# A nanobody against UPF0248 protein AYL30_005480

The target was UPF0248 protein AYL30_005480 from Candidatus Bathyarchaeota, possibly a single domain of it.

Target sequence: MPKKPRSREIIEQILWDKRFKAEDYILSYVHRGAVGERRNIPLNRILNVKHSWISFIDEEGVESRIPLHRVVEIRNVKTGRRVWAKASA

Starting nanobody, numbered sequentially along the chain: QVQLVESGGGLVQAGGSLRLSCAASGSTSGILNMGWYRQAPGKQRELVAVINNRGSPFYADSVEGRSTISSDNAKNTVYLQLSSLKPEDTAVYYCNASVYDPSADDPFTNYWGQGTQVTVSS

A model of the two together, with the target as the first chain:
Amino acid sequence: MPKKPRSREIIEQILWDKRFKAEDYILSYVHRGAVGERRNIPLNRILNVKHSWISFIDEEGVESRIPLHRVVEIRNVKTGRRVWAKASA
Amino acid sequence: QVQLVESGGGLVQAGGSLRLSCAASGSTSGILNMGWYRQAPGKQRELVAVINNRGSPFYADSVEGRSTISSDNAKNTVYLQLSSLKPEDTAVYYCNASVYDPSADDPFTNYWGQGTQVTVSS
């Protein structure tokens, strides 16, 4: 059984476990076509989490998808704490 | 397993209103969100509105200000109120439920209803 990426485990926990307020967490991902550029979404905008991708409602109110490997950081906006970050090479 | 039954579609004059309903049954405790998508002939399916298991709604820009999604948790039912309808709202409207089961090896499943036709005449 393939091991679930840690970023996905954390996203799933925040979405499923009602002790977490998903709106308090921001996911940052690399935006395709722009080197070093990031975009942020609150976790309460996530619609689905799949094996290799997530879907969410973007700023224009449209469903978008990204591969999980584009996720670089998850942080709590109330405390500023990074709960997960992609390891540097 | 989750089954979704949609109702409330039909023919309506431009400027009118409709309320769509989607009742979920079966193993409903894992529902993360429920929502409505629509597909007009020759177009891709698009999101209309979704409500998560904490009651937070989200709307596509195309229906923002003209729609309200709500839930009745006791009945596992979501409603989509559409108002100020336009001919471009004509489509088949599908209910969707995104279901998560943390105990399963592959815990993510989406379920779809059969669709209900909304036709808006000028």

All structures and binding effects described here were computed, and none was measured.

## The CDR loops and the target's N44–K50 stretch

After S56->T + N110->T, the binder was predicted to hold the target far more tightly than the starting design did. The contacts hardly explained it: the threonines only grazed target N44 and N48, respectively, and position 110 gave up its hydrogen bond to N48. Elsewhere, binder N53 settled against target K18, and binder F108 against target N48. This design became the incumbent.

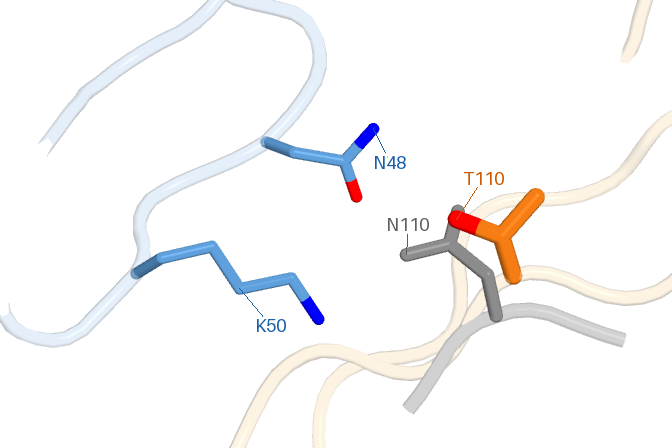
N110->T beside target N48 and K50, with the old side chain gray, the new one orange and target residues blue. Here and below, any dashes link polar atoms that lie close in one sampled model; the text counts only contacts that most of the models share.

The binder bearing S29->W + L32->V + F58->K + D106->W was predicted to engage less tightly than the incumbent. It adopted a different pose, with binder W106 on target R82–A85. Binder L32 had rested on target W16, and binder F58 on target N44, R45 and I57; trimming one and charging the other may have loosened the original site.

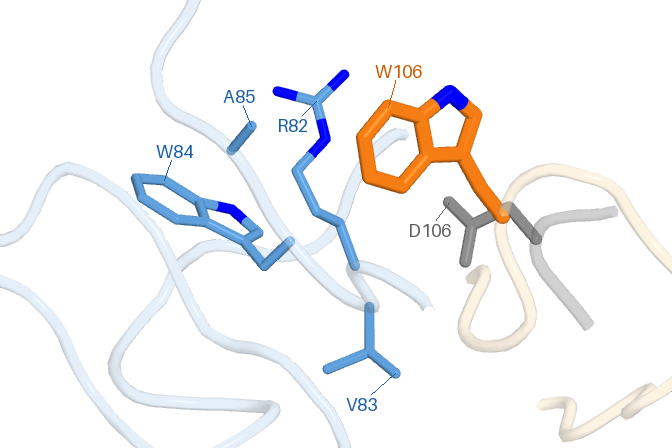
D106->W near target R82–A85, with the old binder laid onto the new pose.

When S29->T + N33->D + S98->N + P107->L was introduced, the predicted complex was far weaker, with no reliable placement of the binder. Binder N33 and S98 had both hydrogen-bonded to the backbone of target L47. Backbone partners leave little geometric slack, so a new charge or a longer side chain may have fitted poorly.

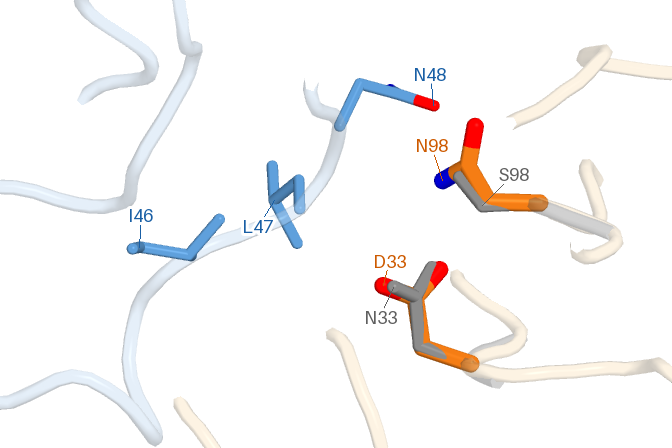
N33->D + S98->N laid onto the earlier pose, near target I46, L47 and N48.

For S98->G + D105->S, predicted binding moved neither up nor down appreciably. Glycine surrendered the serine's hydrogen bonds to target L47 and N48, and binder position 105 lost only glancing contact with target R8 and H51. Those bonds were apparently dispensable, but the incumbent stayed.

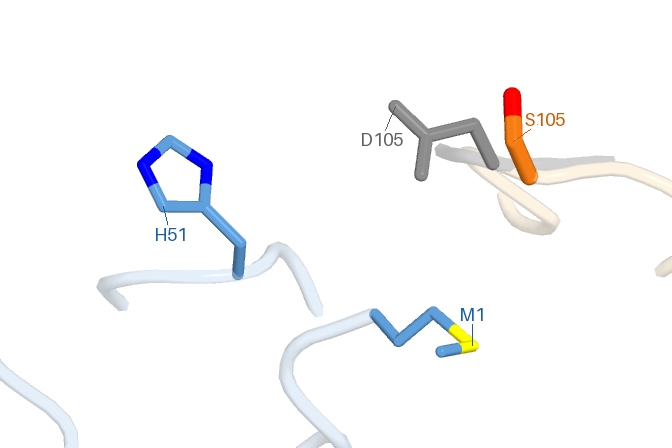
D105->S with target M1 and H51.

Upon V50->F + F58->L, the modelled complex formed far less readily. Binder position 50 traded target I57 for R45, and the leucine lost the phenylalanine's contact with target N44. Framework residues Y37 and D61 also stopped packing on target E63 and E60. Redistributing bulk over the hydrophobic patch at target L47 and I57 probably shifted this side of the binder.

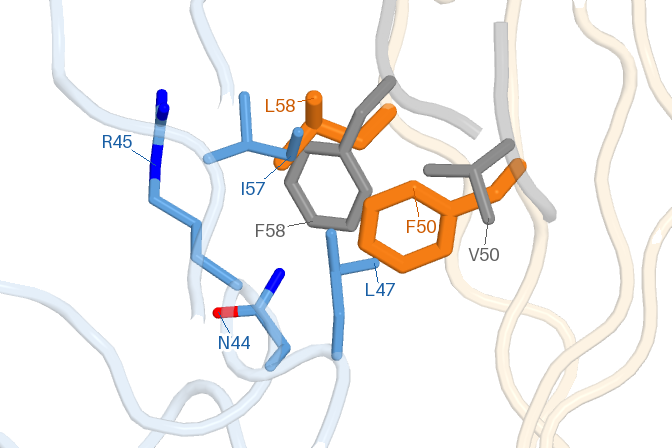
V50->F + F58->L against target N44, R45, L47 and I57.

## CDR3 and CDR1 around target W16 and K50

Carrying D106->E + F108->D, the binder was predicted to bind much like the incumbent. Binder D108 kept the backbone hydrogen bond to target K50 and added bonds to the backbone of V49, while E106 remained marginal. However, D108 lay near the like charge of target E12, and binder Y100 lost its hydrogen bond to that glutamate. Gains and losses may have cancelled, and neither replacement was kept.

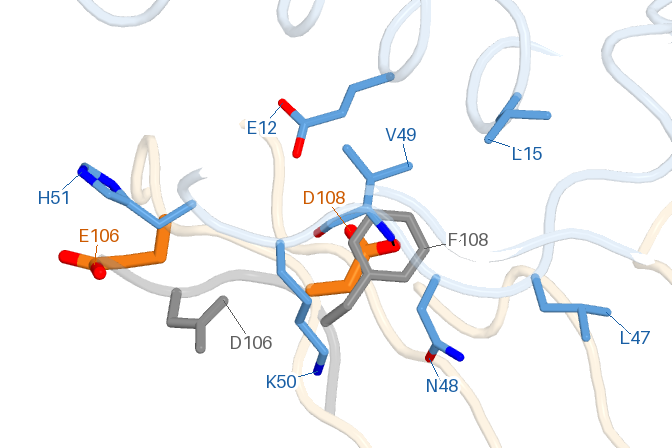
F108->D + D106->E near target E12, L15 and L47–H51.

After L32->I + P57->K + P107->M + T109->Q, the binder held on more tightly in the prediction. Binder I32 covered target L15 as well as W16, and binder M107 packed on target K50, whose long aliphatic stem suits a flexible nonpolar partner. Binder F108 also reached target L15, and binder T110 bonded to target K50. The new K57 and Q109 touched little or nothing. No replacement could be credited alone, and all four entered the new incumbent.

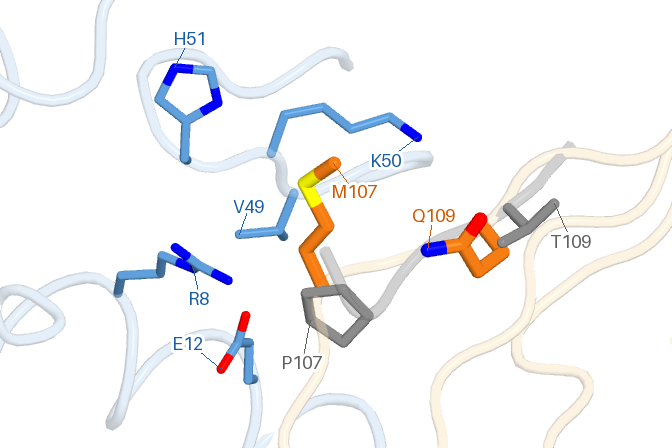
P107->M + T109->Q near target R8, E12, V49, K50 and H51.

With I32->D + T110->R, the binder was expected to engage far less tightly than the incumbent. Both new charges found salt bridges, binder D32 with target K50 and binder R110 with target E63, but in a different pose. These evidently did not make up for the original arrangement, with isoleucine covering the nonpolar target L15 and W16.

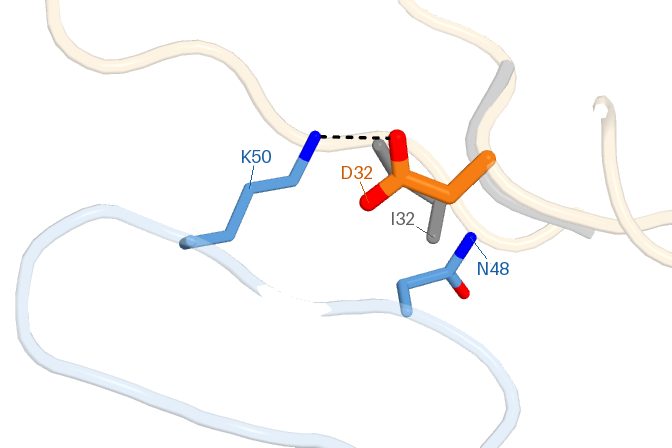
I32->D near target N48 and K50, with the old binder laid onto the new pose.

When N52->K + F58->Q + D106->T + F108->I was introduced, the computed complex was much weaker and its geometry uncertain. Two aromatic rings went at once: binder F58 over target I57, and binder F108 against target L15 and L47–V49. Since position 108 had earlier tolerated aspartate, the loss of its ring was not necessarily the cause.

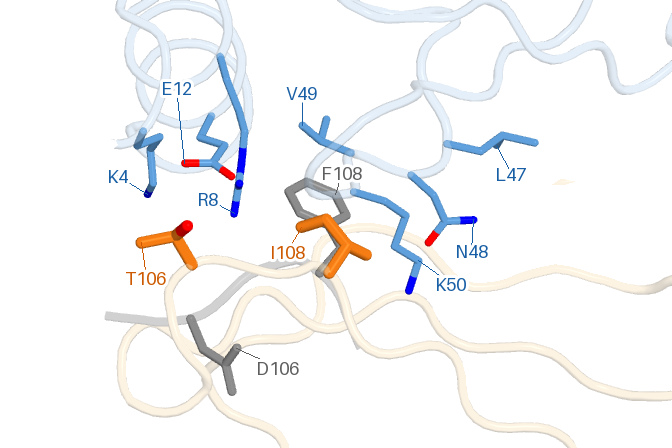
F108->I + D106->T laid onto the earlier pose, near target E12 and L47–K50.

## CDR2 between the target's I14–F20 stretch and I57

Predicted binding went sharply downward with R54->Y + F108->M, and no dependable pose emerged. Binder R54 had hydrogen-bonded to the backbone of target I14, L15, D17 and F20, where a helix gives way to a loop. Arginine's guanidinium suits such a cluster of carbonyls, and a tyrosine hydroxyl could hardly stand in, though the change at 108 may also have contributed.

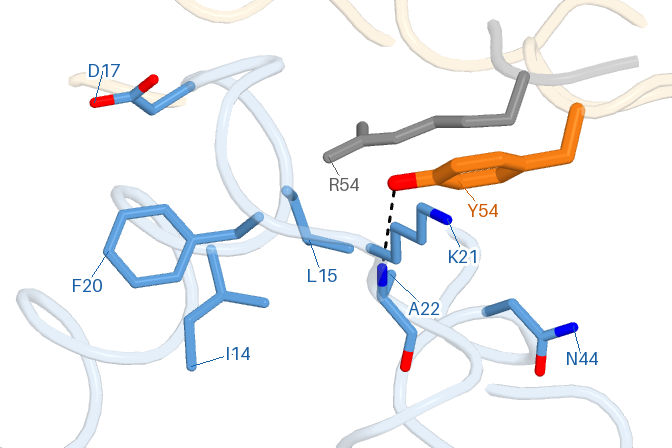
R54->Y beside target I14, L15, D17 and F20.

Upon N33->M + V50->Y, the complex was predicted to form far less readily, and the binder could not be placed with confidence. Methionine could not reproduce the asparagine's hydrogen bond to the backbone of target L47. Tyrosine probably crowded the space where the compact valine had met target L47 and I57.

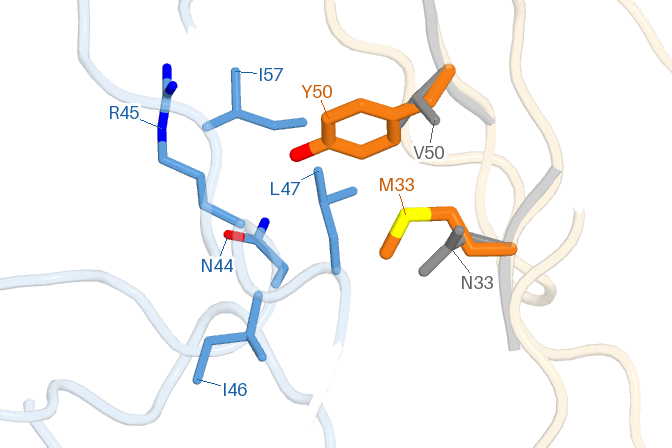
V50->Y + N33->M laid onto the earlier pose, near target N44–L47 and I57.

Carrying R54->W + M107->Y + Q109->T + T110->Q, the binder was predicted to bind far worse than the incumbent. Tryptophan packed on target L15 and A22, but of the arginine's backbone partners it kept only F20. Binder Y107 still lay on target K50, while binder Q110 bonded to target N48 but no longer K50. Hydrophobic packing seemed a poor exchange for the polar network.

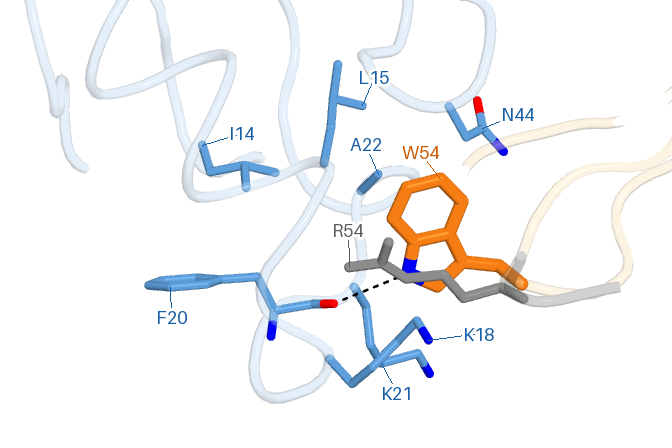
R54->W among target I14, L15, K18, F20 and A22.

After V50->I + R54->G + F58->W + Y100->G, the modelled hold on the target was far looser. The glycines removed the arginine's network along with the tyrosine's hydrogen bond to target E12 and its packing on E12 and W16. Binder M107 moved onto those two residues, apparently without compensating. The larger side chains at binder positions 50 and 58 lost target I57 and N44, respectively.

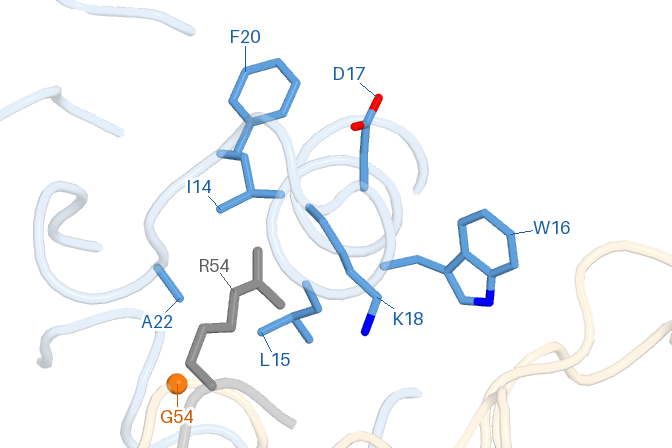
R54->G beside target I14–K18, F20 and A22.

The variant bearing I32->N + F58->Y + S98->L + M107->P was predicted to engage much less tightly. Polar N32 only brushed target L15 and W16, binder Y58 retained just target I57, and the proline left target K50. Binder L98 packed on target N48, but neither it nor binder N33 bonded to the backbone of target L47. Given the earlier tolerance of glycine, bulk at 98 looked more troublesome than the missing hydroxyl.

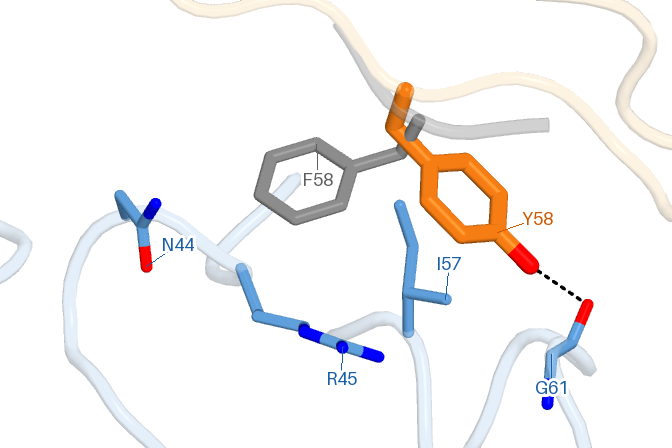
F58->Y near target N44, R45, I57 and G61.

When I32->S + N52->I + P102->S + T110->D was introduced, the predicted complex was far weaker, without a trustworthy binding mode. Binder I32 and P102 had both rested on target W16, and small polar serines would probably cover its indole poorly. Aspartate also replaced the threonine that had bonded to target N48 and K50.

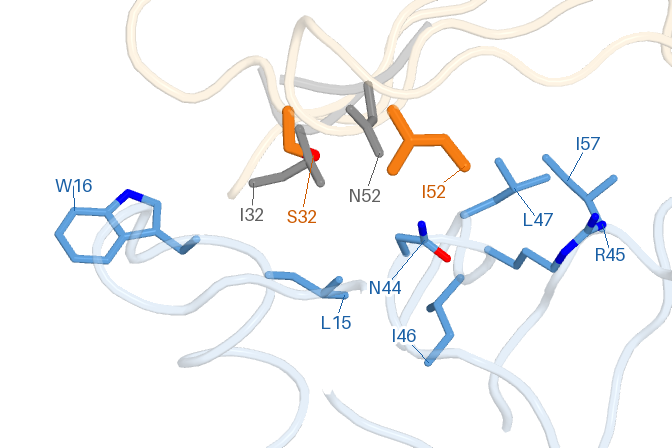
N52->I + I32->S laid onto the earlier pose, near target L15, W16, N44–L47 and I57.

For I32->L + N52->P + F58->S + M107->P, predicted binding fell steeply. Leucine preserved the packing on target L15 and W16, and binder position 52 remained marginal, but serine scarcely reached target I57. Target K50 lost binder M107 and its bond to binder T110, gaining a salt bridge with binder D106. The losses at I57 and K50 were the likelier causes.

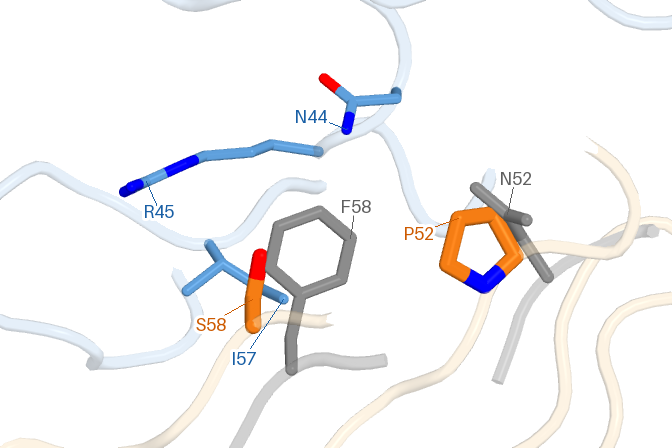
F58->S + N52->P near target N44, R45 and I57.

Upon V50->L + F58->I + Y59->F + S98->D, the computed complex formed far less readily, and its pose was unresolved. The first three replacements were nonpolar, suggesting that the patch at target L47 and I57 needed a particular shape as well as hydrophobicity. A carboxylate beside the backbone of target L47 could equally have been responsible.

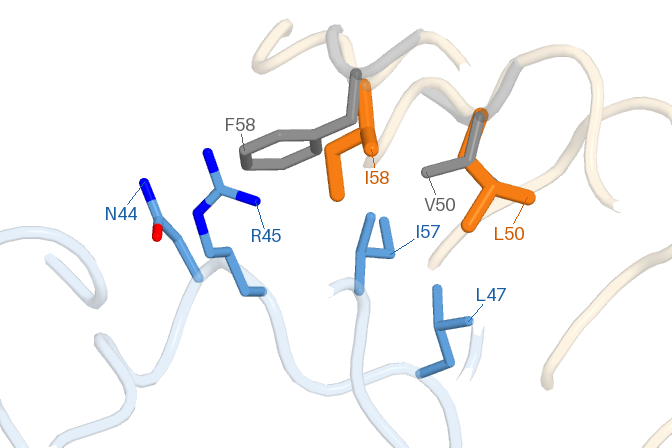
F58->I + V50->L laid onto the earlier pose, near target N44, R45, L47 and I57.

Carrying R54->H + F58->M, the binder was expected to bind worse than the incumbent. Histidine, presumably too short for the arginine's backbone bonds, only skimmed target I14, L15, F20 and A22. Methionine kept the packing on target R45 and I57, and binder N52 gained a bond to the backbone of target N44, which perhaps limited the loss.

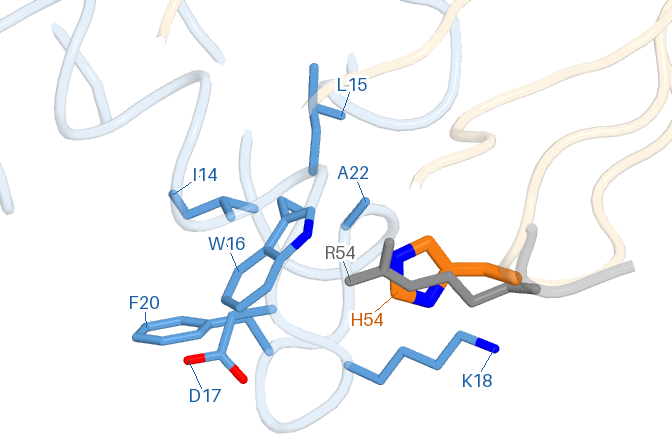
R54->H beside target I14–K18, F20 and A22.

After N52->L + F58->Y + P102->S + M107->P, the predicted grip was far looser than the incumbent's. Binder L52 took over the packing on target R45 and shared I57 with binder Y58, which now reached target G61. Meanwhile, binder position 102 left target W16, binder I32 left target L15 and W16, and binder V50 left target L47. The proline again gave up target K50. The new contacts seemed to come at the expense of the hydrophobic center.

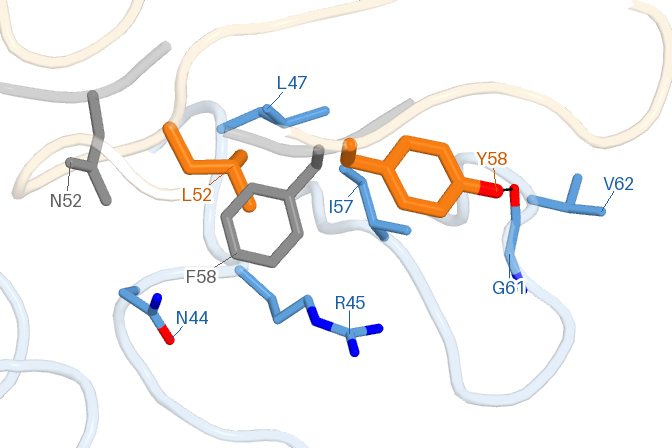
F58->Y + N52->L near target N44, R45, L47, I57, G61 and V62.

## The whole interface

The best design came from the seventh trial and carried L32->I + S56->T + P57->K + P107->M + T109->Q + N110->T. It was predicted to bind far better than the start, with a confidently modelled interface.

Final sequence: QVQLVESGGGLVQAGGSLRLSCAASGSTSGIINMGWYRQAPGKQRELVAVINNRGTKFYADSVEGRSTISSDNAKNTVYLQLSSLKPEDTAVYYCNASVYDPSADDMFQTYWGQGTQVTVSS

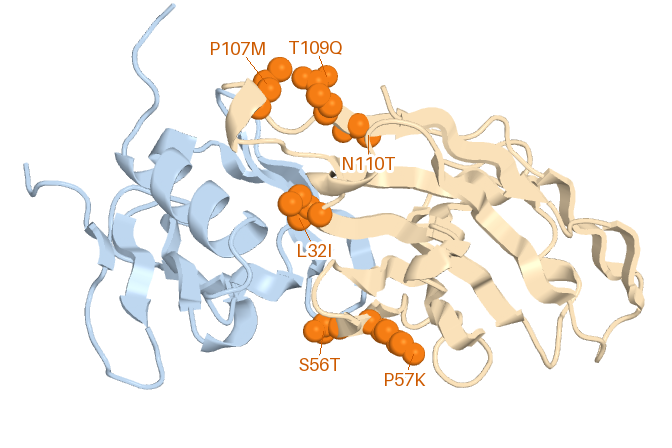
The final complex, with the target pale blue, the binder pale orange and side chains that differ from the start as orange spheres.

Since replacements always came in groups, the preferences at each position were inferences. The predictions favored nonpolar cover for target L15 and W16, supplied by isoleucine or leucine at binder position 32 together with P102 and Y100, which also bonded to target E12. Over target L47 and I57 they favored a compact valine at binder position 50 and phenylalanine at 58, next to the binder's own L47. Binder Y37 and D61 extended this side to target E63 and E60.

The target's exposed backbone appeared to call for well-placed hydrogen-bonding groups: arginine at binder position 54 for target I14–F20, and asparagine at 33 for target L47. Around target N48–K50, the favored binder had a small residue at 98, methionine at 107, threonine at 110 and backbone pairing through 108, where phenylalanine added packing but seemed replaceable.

The predictions disfavored designs with polar residues at binder position 32, larger side chains at 50 or 98, or any substitute tried at 33, 52, 54 or 58. New salt bridges never made up for lost hydrophobic packing.